Nanobody variants against a DUF6151 family protein

The target is a DUF6151 family protein from Chachezhania.

Target sequence: MADLEPIRFSCDCGSVRGHIARSSKPGGTHVVCHCKHCRAAALWSGAPDPDPDGVGVFQTSADRVRFTEGQDKVTAIRLTPKGPFRWIASCCSAPLFNTASDPGVPFAGLIAARADDPAMLGKVRMHIFRPQPDGSSKWGGSPAVIVSMLTGLAAVRLSGRWKDTPLFDAATRKPLATPRLLTKDERATLYPPRAY

Starting nanobody, numbered sequentially along the chain: QVQLQESGGGLVQAGGSLRLSCAGSGRTEDIIEMAWFRQAPGKEREFVSSIFFRSGVKVYRDSVKGRFTIARDNAANAVYLQMNSLKPEDTAVYYCAAFTGIEYKFYWGQGTQVTVSS

Co-folded model of the target and the binder:
């Protein structure tokens, strides 16, 4: 089977570059996350406030990620001790990917703003964690999309492809860079009231 | 790399007002956010208020909402904290901080004392 043109991504300053390999279009799932932590990470990086629109994330698997330039500038943060690893470009702090802390759970969510050509991400398939006036959270989109994403991740896990990623060493399970946990003072400023 | 100088502290009666100022110098073009923290004797430093430069988003500690207002001087690398309806509980050293996009850490000022007498 011929490989399709990959989805290219870059940091804000251009020093970190890479791509997401794919064998089908679009090659992942374009979702919008409205959770407070995705908003906090955007504010931390100096981006415009994503609220109320949310943060675009292109969900794929870590084995599809390749860096072509600036891998030595890729590092990670965590907002909370149990939260996902949030991979950033150290040169400009652009958020790149979210992953689990364990490579055996092989998801990789490209921050959609990092795609060089946003049209390649396809249409948004879900909105997750959308806040409601009563304080609850709502998901919009088909449950079949969730099942499809989980099925794809299970296939990556069972096939052993999860080991073939620049983000973790498969043998030691150590990340490419040790994530820095944000301090209490840093976190204190990142959770302003919601727009709605 | 970023230097911060606070001013405007002092002694005030409960219910009074003060305006704190913080001026930044040095590599100020990389500032993402400026913030006010405070520390009372024997207590941990606590967040008071902040403003994000690109979005204009303002954040307040719950106990100061409606009494304190943070604002940025558009022409300067400066922020102000207008503190109204001051209470004895607001007595602390107030620190200005700037969070930069280069090192992703806070740079801290020297602090200015605010004392609210009952």
């Amino acid at each position: 089977m011929a490989d399709l043109e990959p989805i290219r991504f870059s940091c804000d300053c251009g020093s970190v570059r890479g791509h997401i390999a794919r064998s089908s279009k679009p090659g992942g799932t374009h979702v919008v996350c409205h959770c407070k932590h995705c908003r906090a990470a955007a504010l931390w990086s100096g981006a415009p406030d994503p609220d109320p629109d949310g943060v675009g994330v292109f969900q794929t698997s870590a084995d599809r990620v390749r860096f072509t330039e600036g891998q030595d500038k890729v590092t990670a943060i965590r907002l909370t001790p149990k939260g996902p690893f949030r991979w950033i470009a150290s040169c400009c702090s652009a958020p790149l990917f979210n992953t689990a802390s364990d490579p055996g759970v092989p998801f990789a969510g490209l921050i959609a703003a990092r795609a060089d050509d946003p049209a390649m991400l396809g249409k948004v398939r879900m909105h997750i964690f959308r806040p409601q006036p009563d304080g609850s959270s709502k998901w919009g989109g088909s449950p079949a999309v969730i099942v499809s994403m989980l099925t794809g991740l299970a296939a990556v896990r069972l096939s052993g492809r999860w080991k073939d990623t620049p983000l973790f060493d498969a043998a030691t399970r150590k990340p490419l860079a040790t994530p820095r946990l944000l301090t209490k003072d840093e976190r204190a400023t990142l959770y302003p009231p919601r727009a709605y | 790399q970023v230097q911060l100088q606070e001013s405007g502290g002092g002694l005030v009666q409960a219910g009074g007002s003060l305006r704190l100022s913080c001026a930044g110098s040095g590599r100020t073009e990389d500032i993402i956010e400026m913030a006010w923290f405070r520390q009372a004797p024997g207590k941990e430093r606590e967040f008071v208020s902040s403003i994000f430069f690109r979005s204009g988003v303002k954040v307040y500690r719950d106990s100061v909402k409606g009494r304190f207002t943070i604002a940025r001087d558009n022409a300067a690398n400066a922020v102000y904290l207008q503190m109204n309806s001051l209470k004895p509980e607001d007595t602390a050293v107030y620190y200005c901080a700037a969070f930069t996009g280069i090192e992703y850490k806070f740079y801290w000022g020297q602090g200015t004392q605010v004392t609210v007498s009952s």

All structures and outcomes here are computed predictions, not measurements, and real binding may differ.

Introducing S50L/V57Y/F99V is predicted to lower binding sharply relative to the starting design. In the binder's CDR2, S50 lies against target T189 and V57 against target D49 and P192, while F99 in CDR3 covers target W44 and E186. The variant has no reliable pose, so its contacts cannot be read. Two larger side chains may crowd the CDR2 face while valine leaves a gap at W44, but these effects cannot be separated. The starting design remains the template.

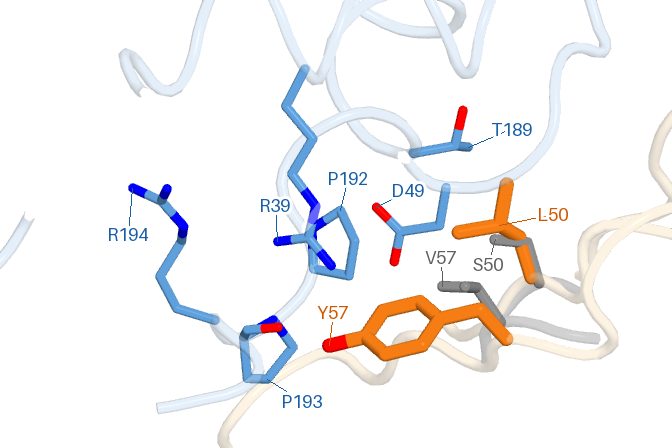
V57Y and S50L laid onto the starting pose near target D49, T189 and P192, with old side chains gray, new ones orange and target residues blue. These views use one predicted model apiece and draw its polar contacts as dashes; the discussion ignores those that don't recur across predictions.

The binder carrying I32T/G101K outperforms the template in predicted binding. In CDR1, threonine keeps the contact that I32 makes with target G46, using a smaller, more polar side chain. In CDR3, G101 only grazes target S93, whereas K101 forms a backbone hydrogen bond to it. Binder S55 also gains contact with target D49, and binder Y104 loses its packing on S93. The new bond may help, though neither change is tested alone. This variant becomes the template.

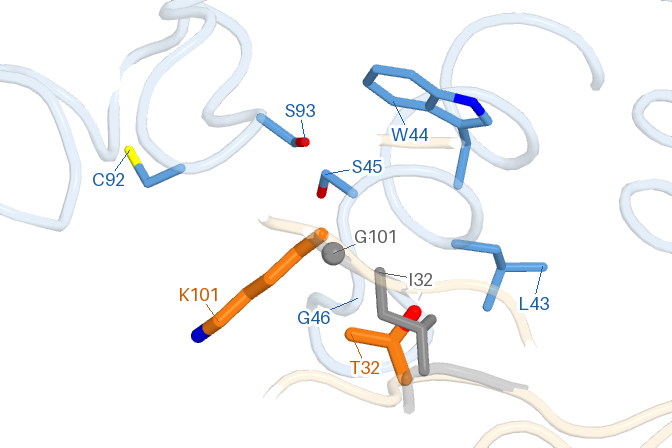
I32T and G101K with target W44, G46, C92 and S93.

Predicted binding with K58E/V59Q/Y104R holds about level. In CDR2, K58 has no stable contact, and glutamate just brushes target P192 and P193. Glutamine at 59 keeps valine's packing on P192 and adds hydrogen bonds to the backbone of target A188 and T189. In CDR3, arginine retains Y104's contacts with target W44, S90 and R180, and adds packing on I88 and S93 and a bond to the S90 backbone. Binder S55 loses target P48. The cost of burying polar groups may offset the added contacts. The template is unchanged.

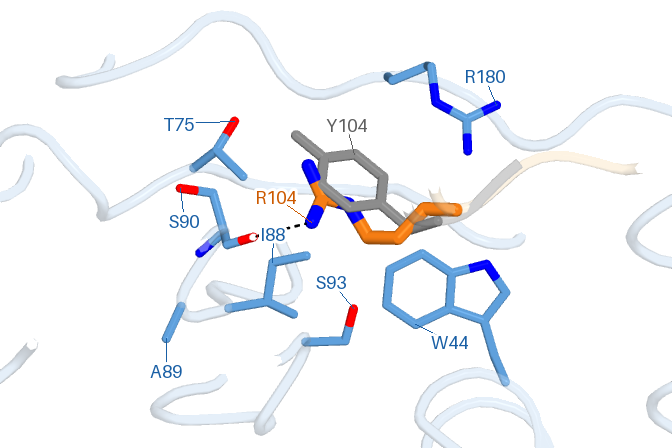
Y104R with target W44, I88, S90, S93 and R180.

The predicted affinity of F52L is severely compromised, and the variant has no dependable pose. F52 in CDR2 packs against target L43, T189 and L190, a largely nonpolar patch formed by helical residues far apart in sequence. Leucine is also hydrophobic, so the loss suggests that the size and flat shape of the ring matter. F52 stays.

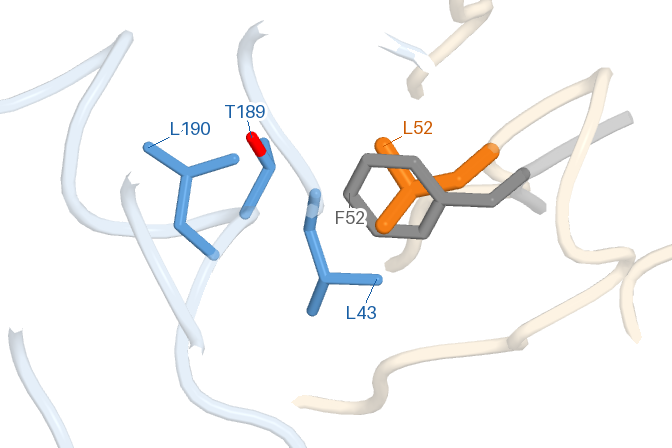
F52L with target L43, T189 and L190.

Introducing F99M/F106Y is expected to weaken binding greatly. In the template's CDR3, F99 rests on target W44 and F106 on target E186; the variant cannot be placed with confidence. Methionine gives up a rigid ring beside the tryptophan, and tyrosine adds a hydroxyl that may not fit against the target helix. Either could be responsible, and neither is kept.

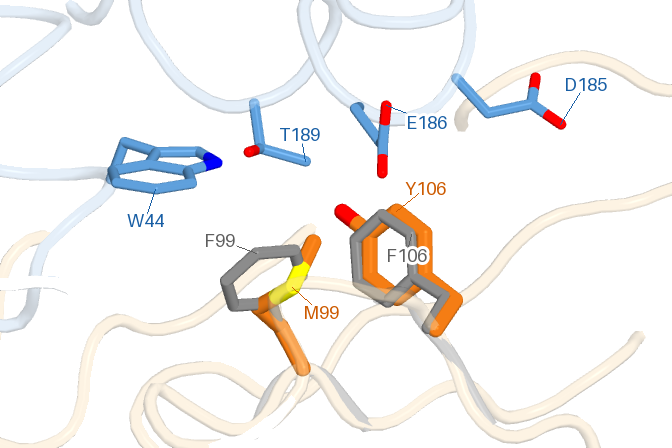
F106Y and F99M laid onto the template's pose near target W44, D185, E186 and T189.

With F99Y alone, the binder outperforms the template in modelled binding. Tyrosine preserves the packing on target W44, adds packing on E186 and hydrogen bonds to both. Nearby, binder Y104 gains a bond to the backbone of target S90, and binder F106 reaches target D185. The site seems to suit a ring with a polar tip, since both the tryptophan NH and the glutamate carboxylate can partner a hydroxyl. Y99 joins the template.

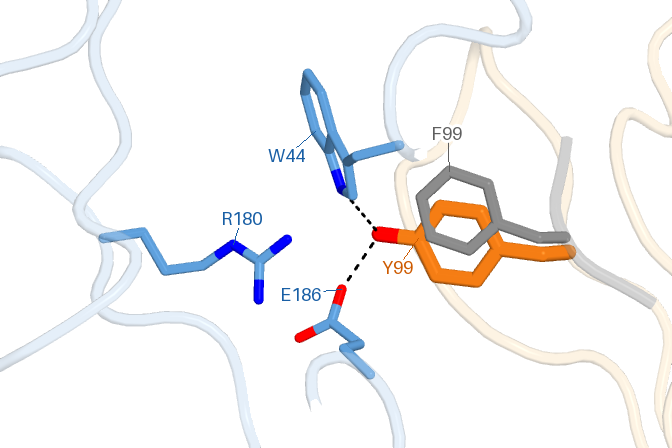
F99Y with target W44, R180 and E186.

Predicted binding with Y104I worsens. The CDR3 tyrosine spans target W44, I88, S90 and S93 and hydrogen bonds to the S90 backbone. Isoleucine keeps only the W44 packing and the backbone bond to target R180. In this template, the shorter, branched side chain apparently gives up useful reach. The change is dropped.

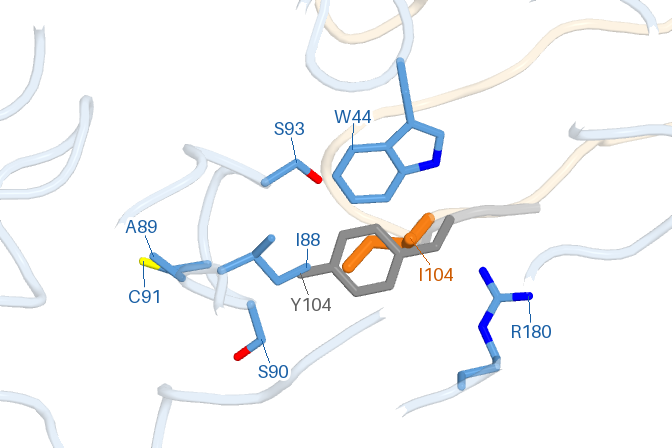
Y104I with target W44, I88, S90, S93 and R180.

For E33L/Y104F/K105R, predicted affinity is improved. In CDR1, leucine loses E33's hydrogen bond to target T189 but still packs there. F104 keeps target I88, S90, S93 and the backbone bond to R180, while losing the W44 contact and the bond to S90. In CDR3, K105 makes no lasting contact, and arginine only skims target E186. Elsewhere, binder F37 meets T189, binder S50 bonds to the T189 backbone, and binder V57 touches target L43. Removing a charge beside T189 may let this face seat more closely, but the gain belongs to the three changes together. All enter the template.

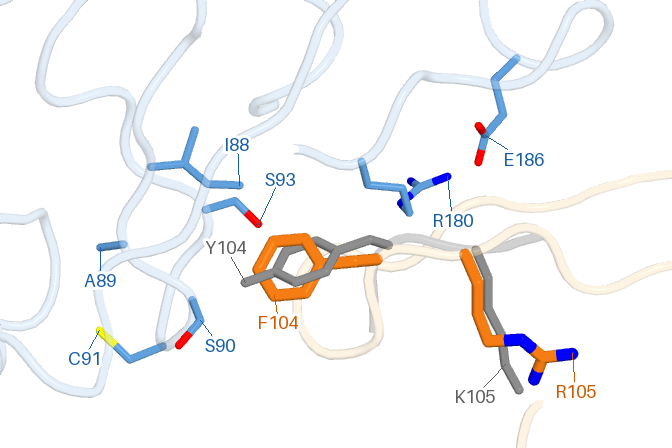
Y104F and K105R with target I88, S90, S93, R180 and E186.

Introducing F104I is predicted to leave binding roughly intact. Isoleucine touches target W44 in place of phenylalanine's contacts with I88, S90, S93 and R180, and binder F37 loses target T189. The contacts do not explain why this is tolerated when isoleucine was unfavorable in the earlier template; the value of a ring here seems to depend on context. F104 is retained.

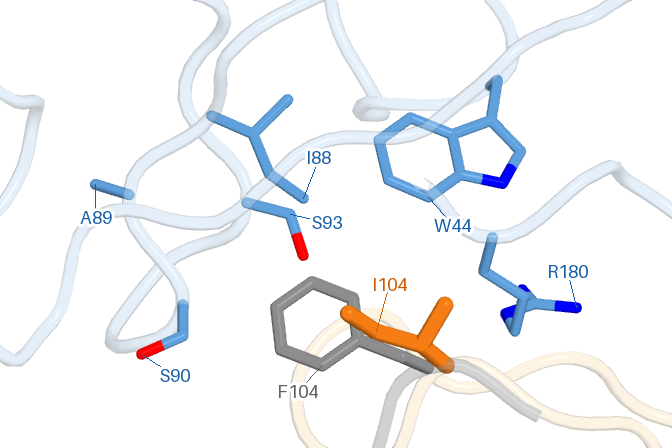
F104I with target W44, I88, S90, S93 and R180.

The K58T variant outperforms the template in predicted binding. Both lysine and threonine at this CDR2 position lie at the fringe of the interface, with only glancing contact to target P192 and P193, so contacts do not account for the gain. A β-branched residue might steady the local strand, but that is conjecture. T58 is carried forward.

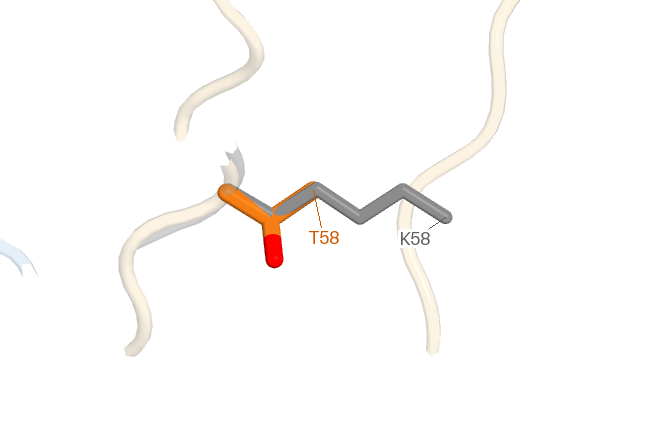
K58T, with no target residue close enough to be drawn.

Modelled binding with V59N holds near that of the template. The CDR2 valine packs on target Y191 and P192. Asparagine keeps P192, loses Y191 and hydrogen bonds to the backbone of target A188, plausibly an even trade of packing for a polar contact. The template keeps V59.

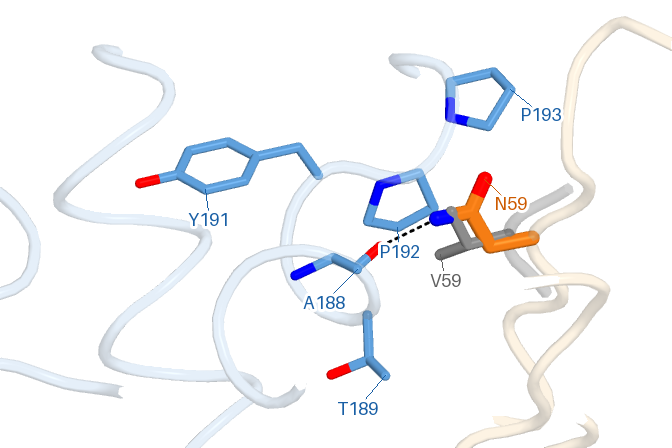
V59N with target A188, Y191 and P192.

Predicted affinity for V59P is compromised. Like asparagine, proline keeps target P192 and loses Y191, but it offers no hydrogen bond in return. It also removes a backbone NH and may strain the binder's strand. Binder W108 gains contact with target D185, evidently too little to compensate. V59 again stays.

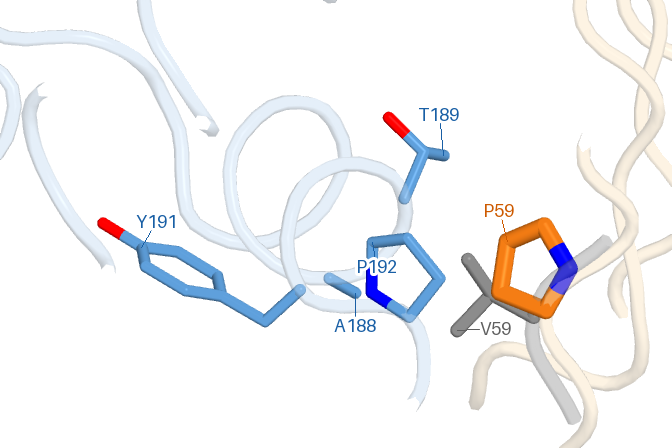
V59P with target A188, Y191 and P192.

Introducing R54I/T58N/Y99V is expected to lower binding. In CDR2, isoleucine keeps R54's contact with target P48 and adds G46, while asparagine loses T58's faint touch on target P192 and P193. Valine at 99 still meets target W44, but gives up the packing on E186 and tyrosine's hydrogen bonds to W44, R180 and E186. Binder L33 gains W44, and binder F104 exchanges target S90 for S45 and I77. The lost bonds at 99 are a likely cause, although that change is not isolated. None is adopted.

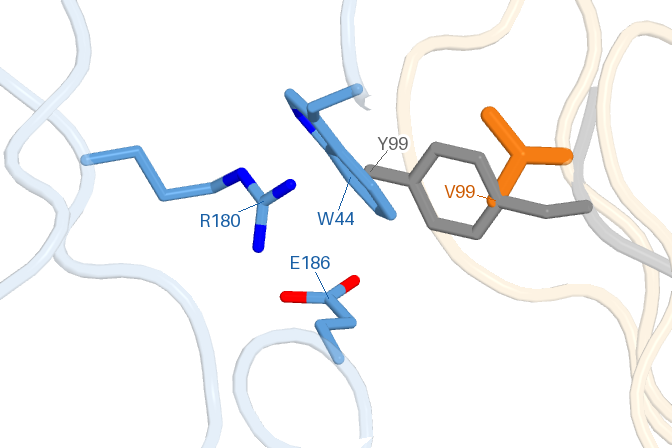
Y99V with target W44, R180 and E186.

The binder carrying A35I/R54I/Y99V falls far below the template in predicted binding. I54 again touches target G46 and P48, and V99 again keeps only target W44. In CDR1, A35 scarcely reaches target T189, whereas isoleucine packs against it, and binder S50 gains a hydrogen bond to T189. The setback is larger than in the previous variant, which hints at crowding around T189, though the two also differ at 58. The template stands.

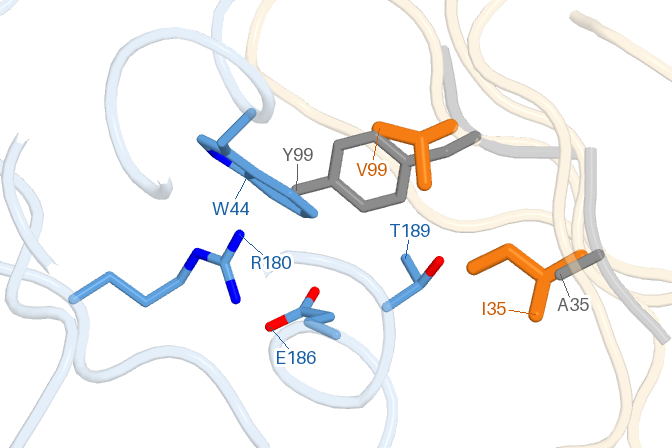
Y99V and A35I with target W44, R180, E186 and T189.

Predicted binding with R54Y/V57I worsens. Both CDR2 replacements keep their partners, target P48 for position 54 and target D49 and P192 for position 57, while binder S55 loses D49. The altered shapes may nudge the loop, or removing arginine near an aspartate may be unfavorable, but the contacts give no clear answer. Both changes are discarded.

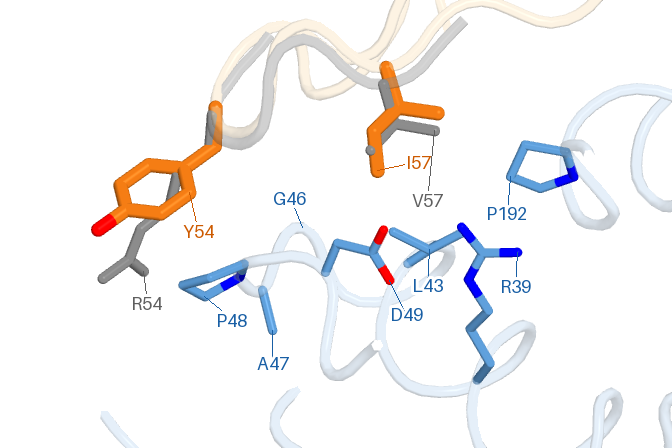
V57I and R54Y with target P48, D49 and P192.

The best design overall carries I32T/E33L/K58T/F99Y/G101K/Y104F/K105R. It has a confidently modelled interface and is predicted to bind far better than the starting nanobody.

Final sequence: QVQLQESGGGLVQAGGSLRLSCAGSGRTEDITLMAWFRQAPGKEREFVSSIFFRSGVTVYRDSVKGRFTIARDNAANAVYLQMNSLKPEDTAVYYCAAYTKIEFRFYWGQGTQVTVSS

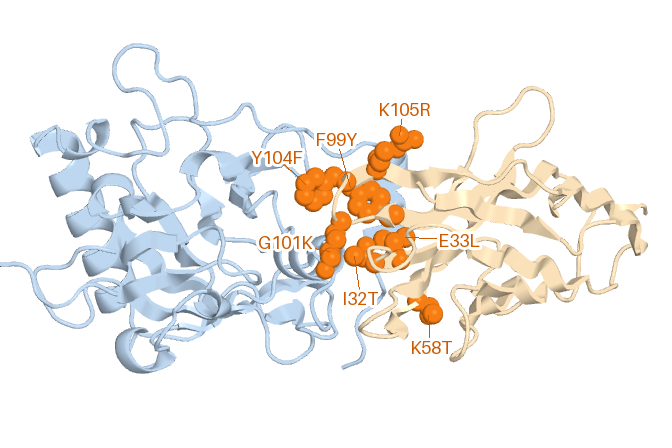
The final complex, with the target pale blue, the binder pale orange and side chains that differ from the start as orange spheres.

The predictions favor a binder that covers the target's helical patches around W44 and T189 with aromatic side chains. The clearest preferences are phenylalanine at binder 52, against target L43, T189 and L190, and tyrosine at binder 99, hydrogen bonding to target W44, R180 and E186. Binder F37, F47 and F106 line the target's D185 to T189 stretch, and framework R45 forms a salt bridge with D185, although the framework residues were never varied. Binder L33 and S50 complete the contact with T189.

At the edges, the predictions favor threonine at binder 58 and accept valine or a polar amide at 59. Binder 104 works well as phenylalanine over target W44, I88, S90 and S93, and tolerates isoleucine in only one of the two templates tested. They disfavor leucine at 52 and proline at 59. On the weaker evidence of combined changes, they also disfavor losing the ring at 99, replacing R54, and adding bulk at 35, 50, 57 or 106.